# Mutating a nanobody against PhnH

The surface this nanobody covers on Variovorax PhnH (alpha-D-ribose 1-methylphosphonate 5-triphosphate synthase subunit PhnH) combines nonpolar side chains from helices and strands with neighboring loops and scattered charges. Every structure and outcome described here is computed, and none comes from an experiment.

Target sequence: MSAVLSDLGLAWEHPVHGAQQTFRVLLAAMSHPGRVYSLPPAAIAGVQPPSVSDGHAMSIAATVSLLTLLDAESSVHFAGPQDASALAGYFRFHCGVRTVSLDQSQFAYGRGSHVDGESCERMQQGSDTAPQDGATLVLDVDGLAMHAQKGEVQVLRARGPGVQTQSVLSVRGSLPALWRWRAQQGDAFPRGIDLLLCSGDHVAAIPRSTLLALETPPCI

Starting nanobody: DVQLVESGGGLVQAGGSLGLSCAASGTISNVENPGWYRQAPGKQREMVATSFPGDFAIYADSAKGRFTISRDNAKNTVYLQMNSLKPEDTAVYYCNYMIRIRPFRRSGYWGQGTQVTVSS

Structure prediction before any mutation:
């Protein structure tokens, strides 16, 4: 293999501190589905996401989230195109994680423009005897907002555990087929996948226990 | 380390009622969603009801309107009240506790099961 080590990105200078700060944000996001959280500067300090050949990079939020979630006991799949080997190299180097096929992975990463419902359906859904085996998708999107937006966005209305009032989340840069699939998964519980949405230094979580309704933007 | 003990199973006639309980012992924190599952002979284990904080619950279609899950957090106990029982409810009933280890990672714990038999 002729991979150039200088093309690998950097992880935290102080991994314990970085992981702890990111962990707290991820926990808050899971506890309050559909709310958008910012990562504090200390959670992202020093981290340099892996380089990509086409000018695209993993968001800083997805990068630190995966650095926090992955380890040598975990498996990951990088869905989508030409960036997969660079991403795999970065997380293998920094986390020791195994890269595996989508249907065998505990975690998957993809960009919102590349992941549809068919891809989600192929991920591990868990079973009634082992619901904990359901996979997590970390999805990089172009924008997240806690209010209905106009234009090319998906507006989601969330209900369920951890939602004090009905939560509204707009997602820019995702495929509609993904959300049509996800909205139909409400009765599959405890089977399903968890979603972590990332954009820039922001995150939002949609656990499998969250009920989603899709809203059509009013001016399309 | 978590130990789960179910009780309340037994033989009941169709149309009758039965209450199950499941007490958890050991060091318990971060309990996300305790629930009840069942396995009938020759069938796969299936979710019956899952409890969430804030009095939310998710029920299987076969249980909606007849079964009620509840919990007593002070006693680390989850309950399943089963009414209008039918012979097809005959199964071994298991409680399950899901404990959050990390964001997006959980560990599941199971009881030994309690037999519920509904005679016609």
């Amino acid at each position: 293999m002729s991979a150039v080590l200088s093309d690998l990105g950097l992880a935290w200078e102080h991994p314990v501190h970085g992981a702890q700060q990111t962990f707290r944000v991820l926990l808050a996001a899971m506890s309050h589905p559909g709310r958008v959280y910012s990562l504090p500067p200390a959670a992202i300090a020093g981290v340099q996401p892996p380089s990509v050949s086409d000018g695209h990079a993993m968001s800083i939020a997805a990068t630190v989230s995966l650095l926090t979630l992955l380890d040598a006991e975990s498996s990951v799949h990088f869905a989508g195109p030409q960036d997969a080997s660079a991403l795999a190299g970065y997380f293998r180097f920094h986390c020791g994680v195994r890269t595996v096929s989508l249907d065998q992975s505990q975690f998957a990463y993809g960009r919102g423009s590349h992941v549809d419902g068919e891809s989600c359906e192929r991920m591990q859904q868990g079973s009634d005897t082992a619901p904990q085996d359901g996979a997590t998708l970390v999805l990089d999107v172009d924008g997240l907002a806690m209010h209905a937006q106009k234009g090319e966005v998906q507006v989601l209305r969330a209900r369920g555990p951890g939602v004090q009032t009905q939560s509204v989340l707009s997602v820019r840069g995702s495929l509609p087929a993904l959300w049509r699939w996800r909205a139909q998964q409400g009765d599959a519980f405890p089977r399903g996948i968890d979603l972590l949405l990332c954009s820039g230094d922001h995150v939002a979580a949609i656990p499998r226990s969250t009920l989603l309704a899709l809203e059509t933007p009013p001016c399309i | 380390d978590v130990q789960l003990v179910e009780s309340g199973g037994g033989l009941v006639q169709a149309g009758g009622s039965l209450g199950l309980s499941c007490a958890a012992s050991g060091t318990i924190s971060n309990v996300e969603n305790p629930g009840w599952y069942r396995q009938a002979p020759g069938k796969q284990r299936e979710m019956v009801a899952t409890s969430f904080p804030g009095d939310f619950a998710i029920y299987a279609d076969s249980a909606k309107g007849r079964f009620t899950i509840s919990r007593d957090n002070a006693k680390n106990t989850v309950y399943l009240q089963m009414n209008s029982l039918k012979p097809e409810d005959t199964a071994v009933y298991y409680c399950n506790y899901m404990i959050r280890i990390r964001p997006f990672r959980r560990s599941g714990y199971w009881g030994q099961g309690t037999q519920v038999t509904v005679s016609s």

Residues are numbered sequentially along each chain, without an antibody numbering scheme. Each mutant is made from, and compared with, the best design so far, called the template. A mutation is carried forward only if it improves on that template.

## E32Y

Binder E32, in CDR1, has no lasting contact with the target. With tyrosine in its place, the mutant ranks far lower than the template.

The complex can no longer be modelled with confidence, so contacts cannot explain the loss. A residue can evidently matter without touching the target.

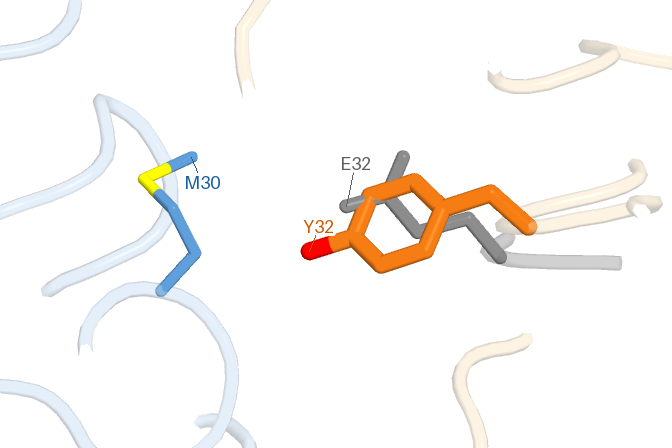
E32Y near target M30, with the old side chain in gray, the new one in orange and the target in blue. These views use one predicted model apiece and draw its polar contacts as dashes; the text goes by what most predictions agree on, which may be fewer bonds.

## F104V

In CDR3, F104 nestles among target M30, L69, T136, D194 and L196. Changing it to valine sends computed binding sharply down.

No reliable binding position emerges. Valine is nonpolar too, but is probably too short to fill the largely hydrophobic space that the ring occupies.

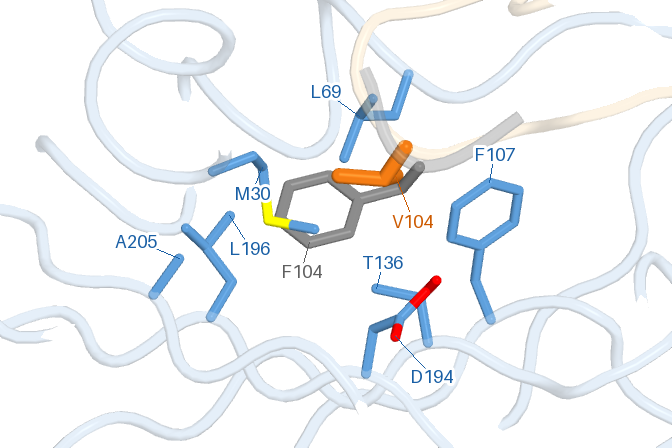
F104V among target residues including M30, L69, T136, D194 and L196.

## R106Y

R106 of CDR3 forms a salt bridge with target D194, although it also lies near the positive charge of target R208. The tyrosine mutant is a poorer predicted binder.

The new ring only grazes target M30 and Q132. Losing the salt bridge seems to cost more than any relief from charge repulsion returns.

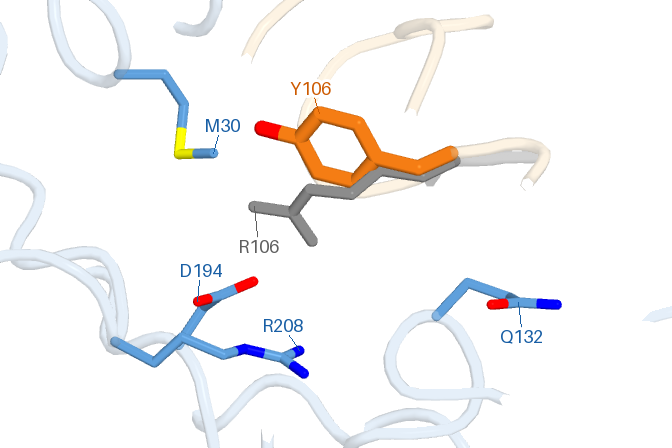
R106Y with target M30, Q132, D194 and R208.

## P103I

Isoleucine replaces P103, a CDR3 residue that rests against F23, L26 and L27 in a helical part of the target. Predicted binding is greatly reduced.

The mutant's placement is uncertain. Proline restricts the backbone and may hold this loop in a shape that a branched hydrophobic residue cannot maintain.

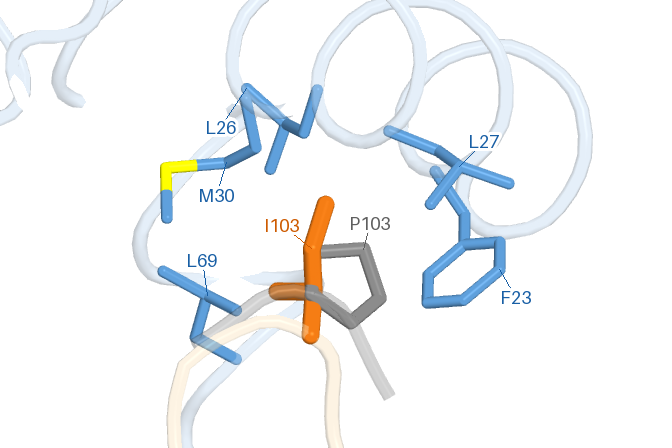
P103I with target F23, L26, L27, M30 and L69.

## P103F

The same proline, lying on target F23, L26 and L27, now becomes phenylalanine. This mutant ranks lower than the template.

F103 meets target F23 and T68, and the interface shifts. Binder F104 gains target L26, and binder R105 forms a salt bridge with target E73. However, binder R100 and R102 leave target L27 and F23 respectively, and the backbone of binder M47 loses its hydrogen bond to target D128. The larger ring appears to fit only by disturbing other contacts.

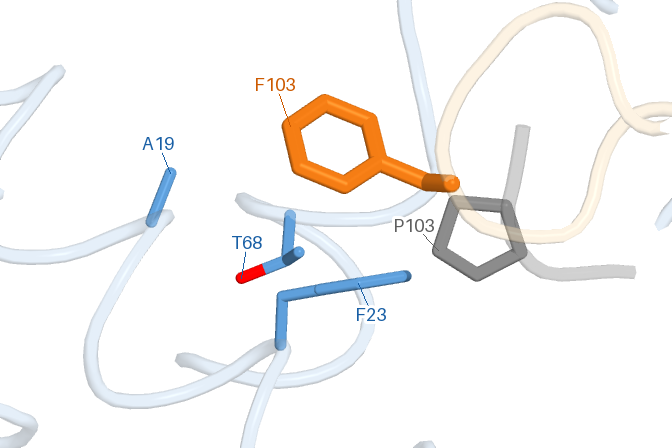
P103F with target A19, F23 and T68, the old binder superimposed on the new pose.

## R106K

Lysine keeps the positive charge of binder R106, which pairs with target D194 close to target R208. The mutant is predicted to bind much worse.

There is no dependable model of its contacts. Since neither tyrosine nor lysine can stand in, the position may need arginine's reach and hydrogen-bonding geometry as well as its charge.

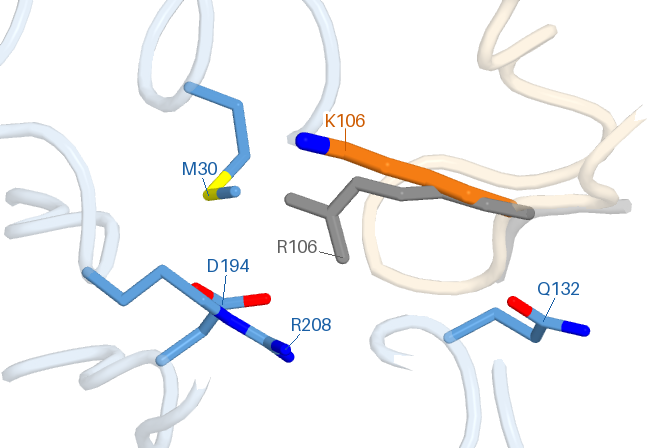
R106K with target M30, Q132, D194 and R208.

## N33V

N33, in CDR1, only brushes target F189. Substituting valine gives a far poorer predicted binder.

The nanobody cannot be placed reliably, and so faint a contact hardly accounts for that. Asparagine may support the shape of CDR1 in a way that beta-branched valine cannot.

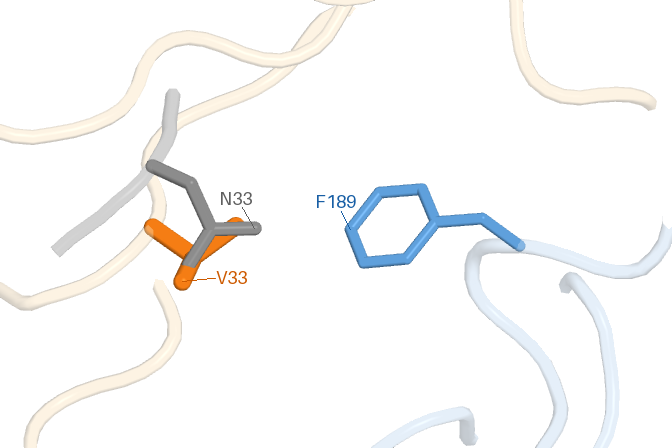
N33V beside target F189.

## F56T

The ring of F56, in CDR2, lies over target loop residues G160 and P161. With threonine here, computed binding goes down steeply.

No convincing complex is predicted. Glycine and proline offer a shallow surface suited to an aromatic face, and a small polar side chain probably covers too little of it.

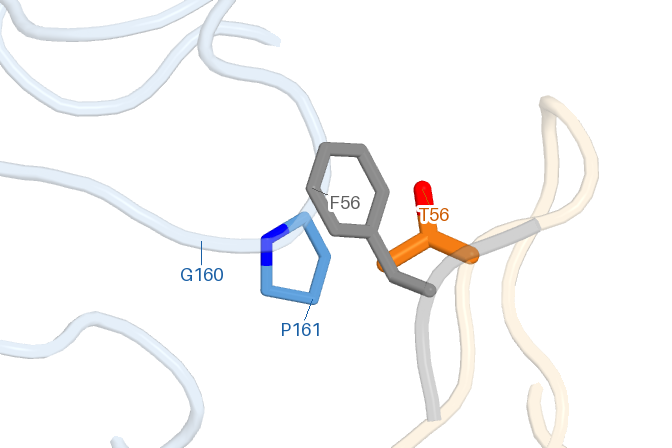
F56T beside target G160 and P161.

## R105E

This mutation reverses the charge of R105, a CDR3 residue that leans on target F107. Predicted binding is reduced.

The new contacts are uncertain. Target D71 is nearby, so repulsion between acidic groups is a plausible cause, as is the loss of arginine's long packing surface.

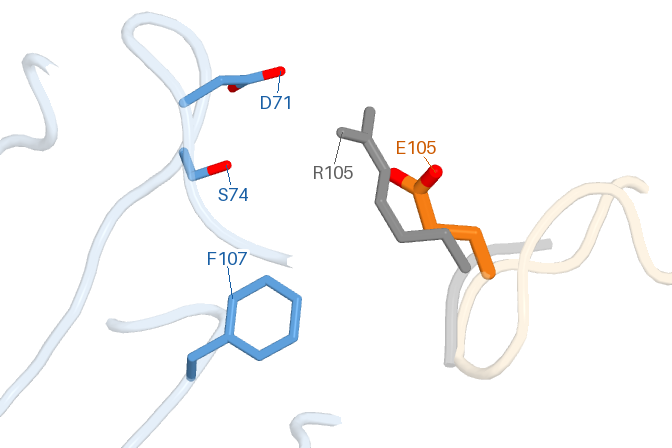
R105E with target D71, S74 and F107.

## R100M

R100, also in CDR3, sits against target L27 and is exchanged for methionine. The mutant ranks far higher and becomes the template.

M100 makes only light contact with target L27 and M30, so extra packing does not explain the gain. More likely, a flexible neutral chain avoids the cost of drawing a charge out of water onto a nonpolar surface.

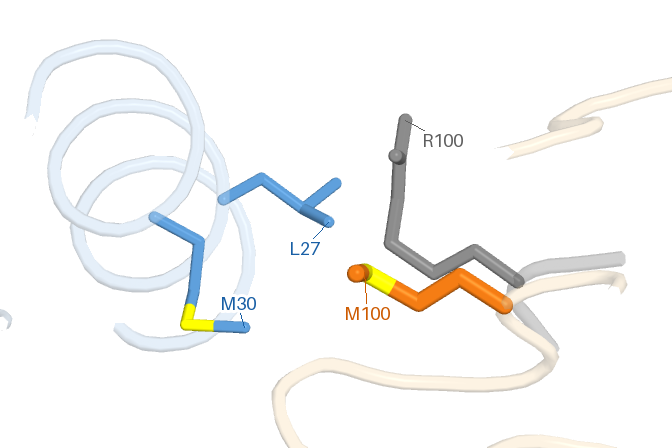
R100M with target L27 and M30.

## F56I

On the template carrying R100M, isoleucine replaces F56, the CDR2 ring covering target G160 and P161. The result is a much poorer predicted binder.

I56 scarcely reaches either residue. Together with F56T, this suggests that hydrophobicity is not enough and that the site needs a broad, flat side chain.

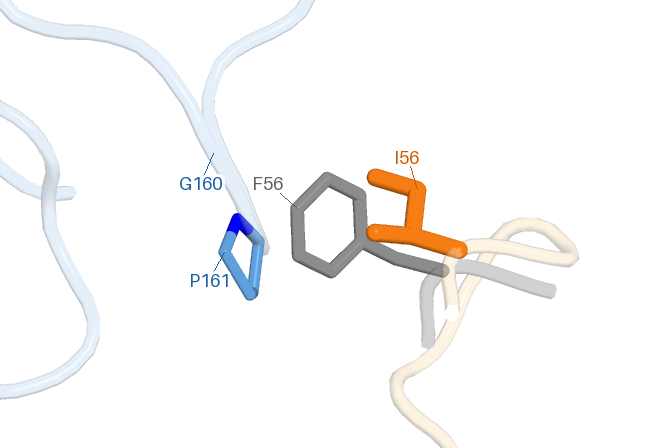
F56I beside target G160 and P161.

## I58F

I58 of CDR2 contacts target F189. When it becomes phenylalanine, computed binding goes up, and I58F joins R100M in the template.

F58 keeps target F189 and also reaches target S209, while binder R106 gains contact with target Q132. The larger ring probably fills spare room and makes a good partner for the target's aromatic side chain.

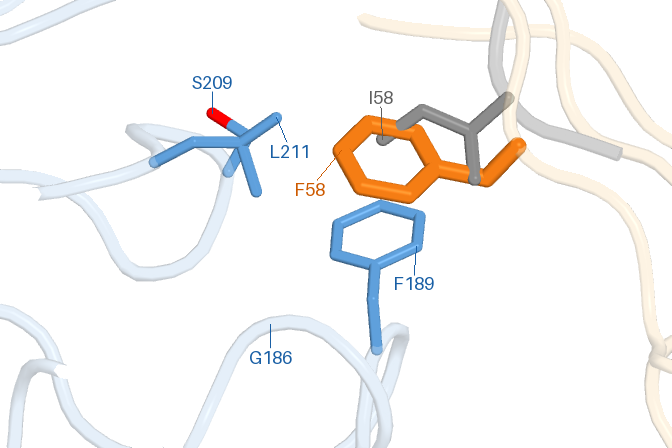
I58F with target G186, F189, S209 and L211.

## A57T

Binder A57 lies between F56 and F58 but makes no consistent target contact. With threonine, predicted binding is essentially unchanged, so the template keeps alanine.

T57 does not engage the target either. The side chain probably points away from the interface, where a modest change matters little.

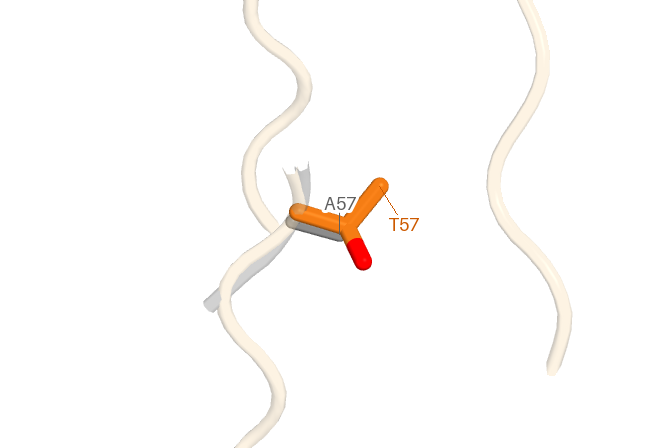
A57T, with no target residue near enough to show.

## P34M

Methionine replaces P34, a CDR1 residue with no stable target contact. The mutant is predicted to bind better, and P34M enters the template alongside R100M and I58F.

M34 also stays off the target. Elsewhere, binder F56 gains target L211, while framework W110 loses target T129. The benefit seems indirect, perhaps through altered backbone freedom or packing within the nanobody, but the contacts do not settle the cause.

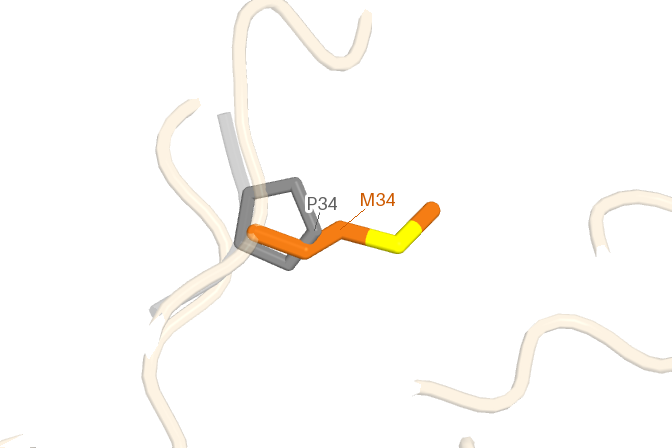
P34M, with no target residue within drawing range.

## P103Y

Tyrosine takes the place of binder P103, which still rests on target F23, L26 and L27. The mutant ranks lower, and proline stays.

Y103 lies against target T68 and L69 instead, while binder F104 takes up target F23, L26 and L27. Binder M100 loses the contact it makes with target M30 in the current template. Binder R102 loses both target F23 and a hydrogen bond to the backbone of target T68. As with phenylalanine, a bulky ring seems to rearrange a loop that proline holds in a better position.

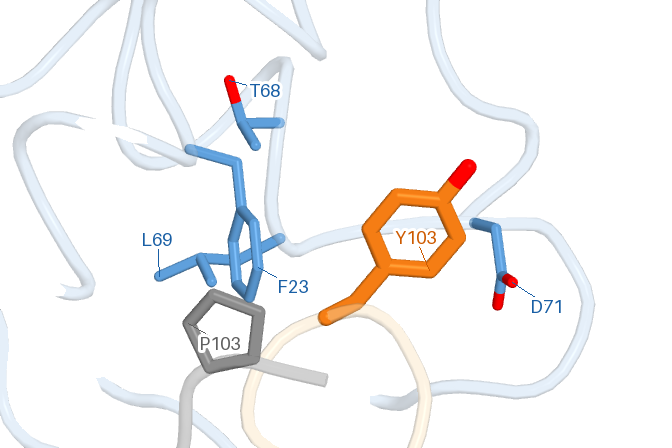
P103Y with target F23, T68, L69 and D71, the old binder superimposed on the new pose.

## P34M/I58F/R100M

The best design overall carries P34M/I58F/R100M. It ranks far higher than the starting nanobody, and its interface is predicted with confidence.

Final sequence: DVQLVESGGGLVQAGGSLGLSCAASGTISNVENMGWYRQAPGKQREMVATSFPGDFAFYADSAKGRFTISRDNAKNTVYLQMNSLKPEDTAVYYCNYMIMIRPFRRSGYWGQGTQVTVSS

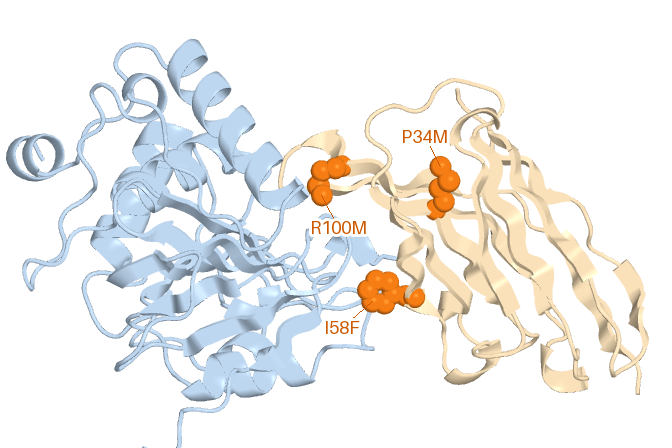
The whole final complex, with the target in pale blue, the binder in pale orange and the side chains of P34M/I58F/R100M as orange spheres.

## What PhnH wants from a binder

The predictions favor a CDR3 that lays nonpolar side chains on the target's hydrophobic patch: proline at 103 against target F23, L26 and L27, phenylalanine at 104 among target M30, L69 and L196, and neutral methionine at 100 beside target M30. Arginines suit the surrounding positions. Binder R106 pairs with target D194 and binder R105 rests on target F107, while binder R102, which no mutant tests, pairs with target D71.

On the target's loops, the predictions favor aromatic rings in CDR2, with F56 over target G160, P161 and L211, and F58 against target F189 and S209. Binder Y37, R45, M47, T50 and F52 also contact these loops, though their preferences are untested. Away from the interface, methionine is favored over proline at binder position 34.

The changes to avoid in the binder, by these predictions, are shrinking F56 or F104, replacing P103 with a bulkier residue, making position 105 acidic, and exchanging R106, even for lysine. E32Y and N33V are also disfavored, so having little target contact does not make a position safe to mutate.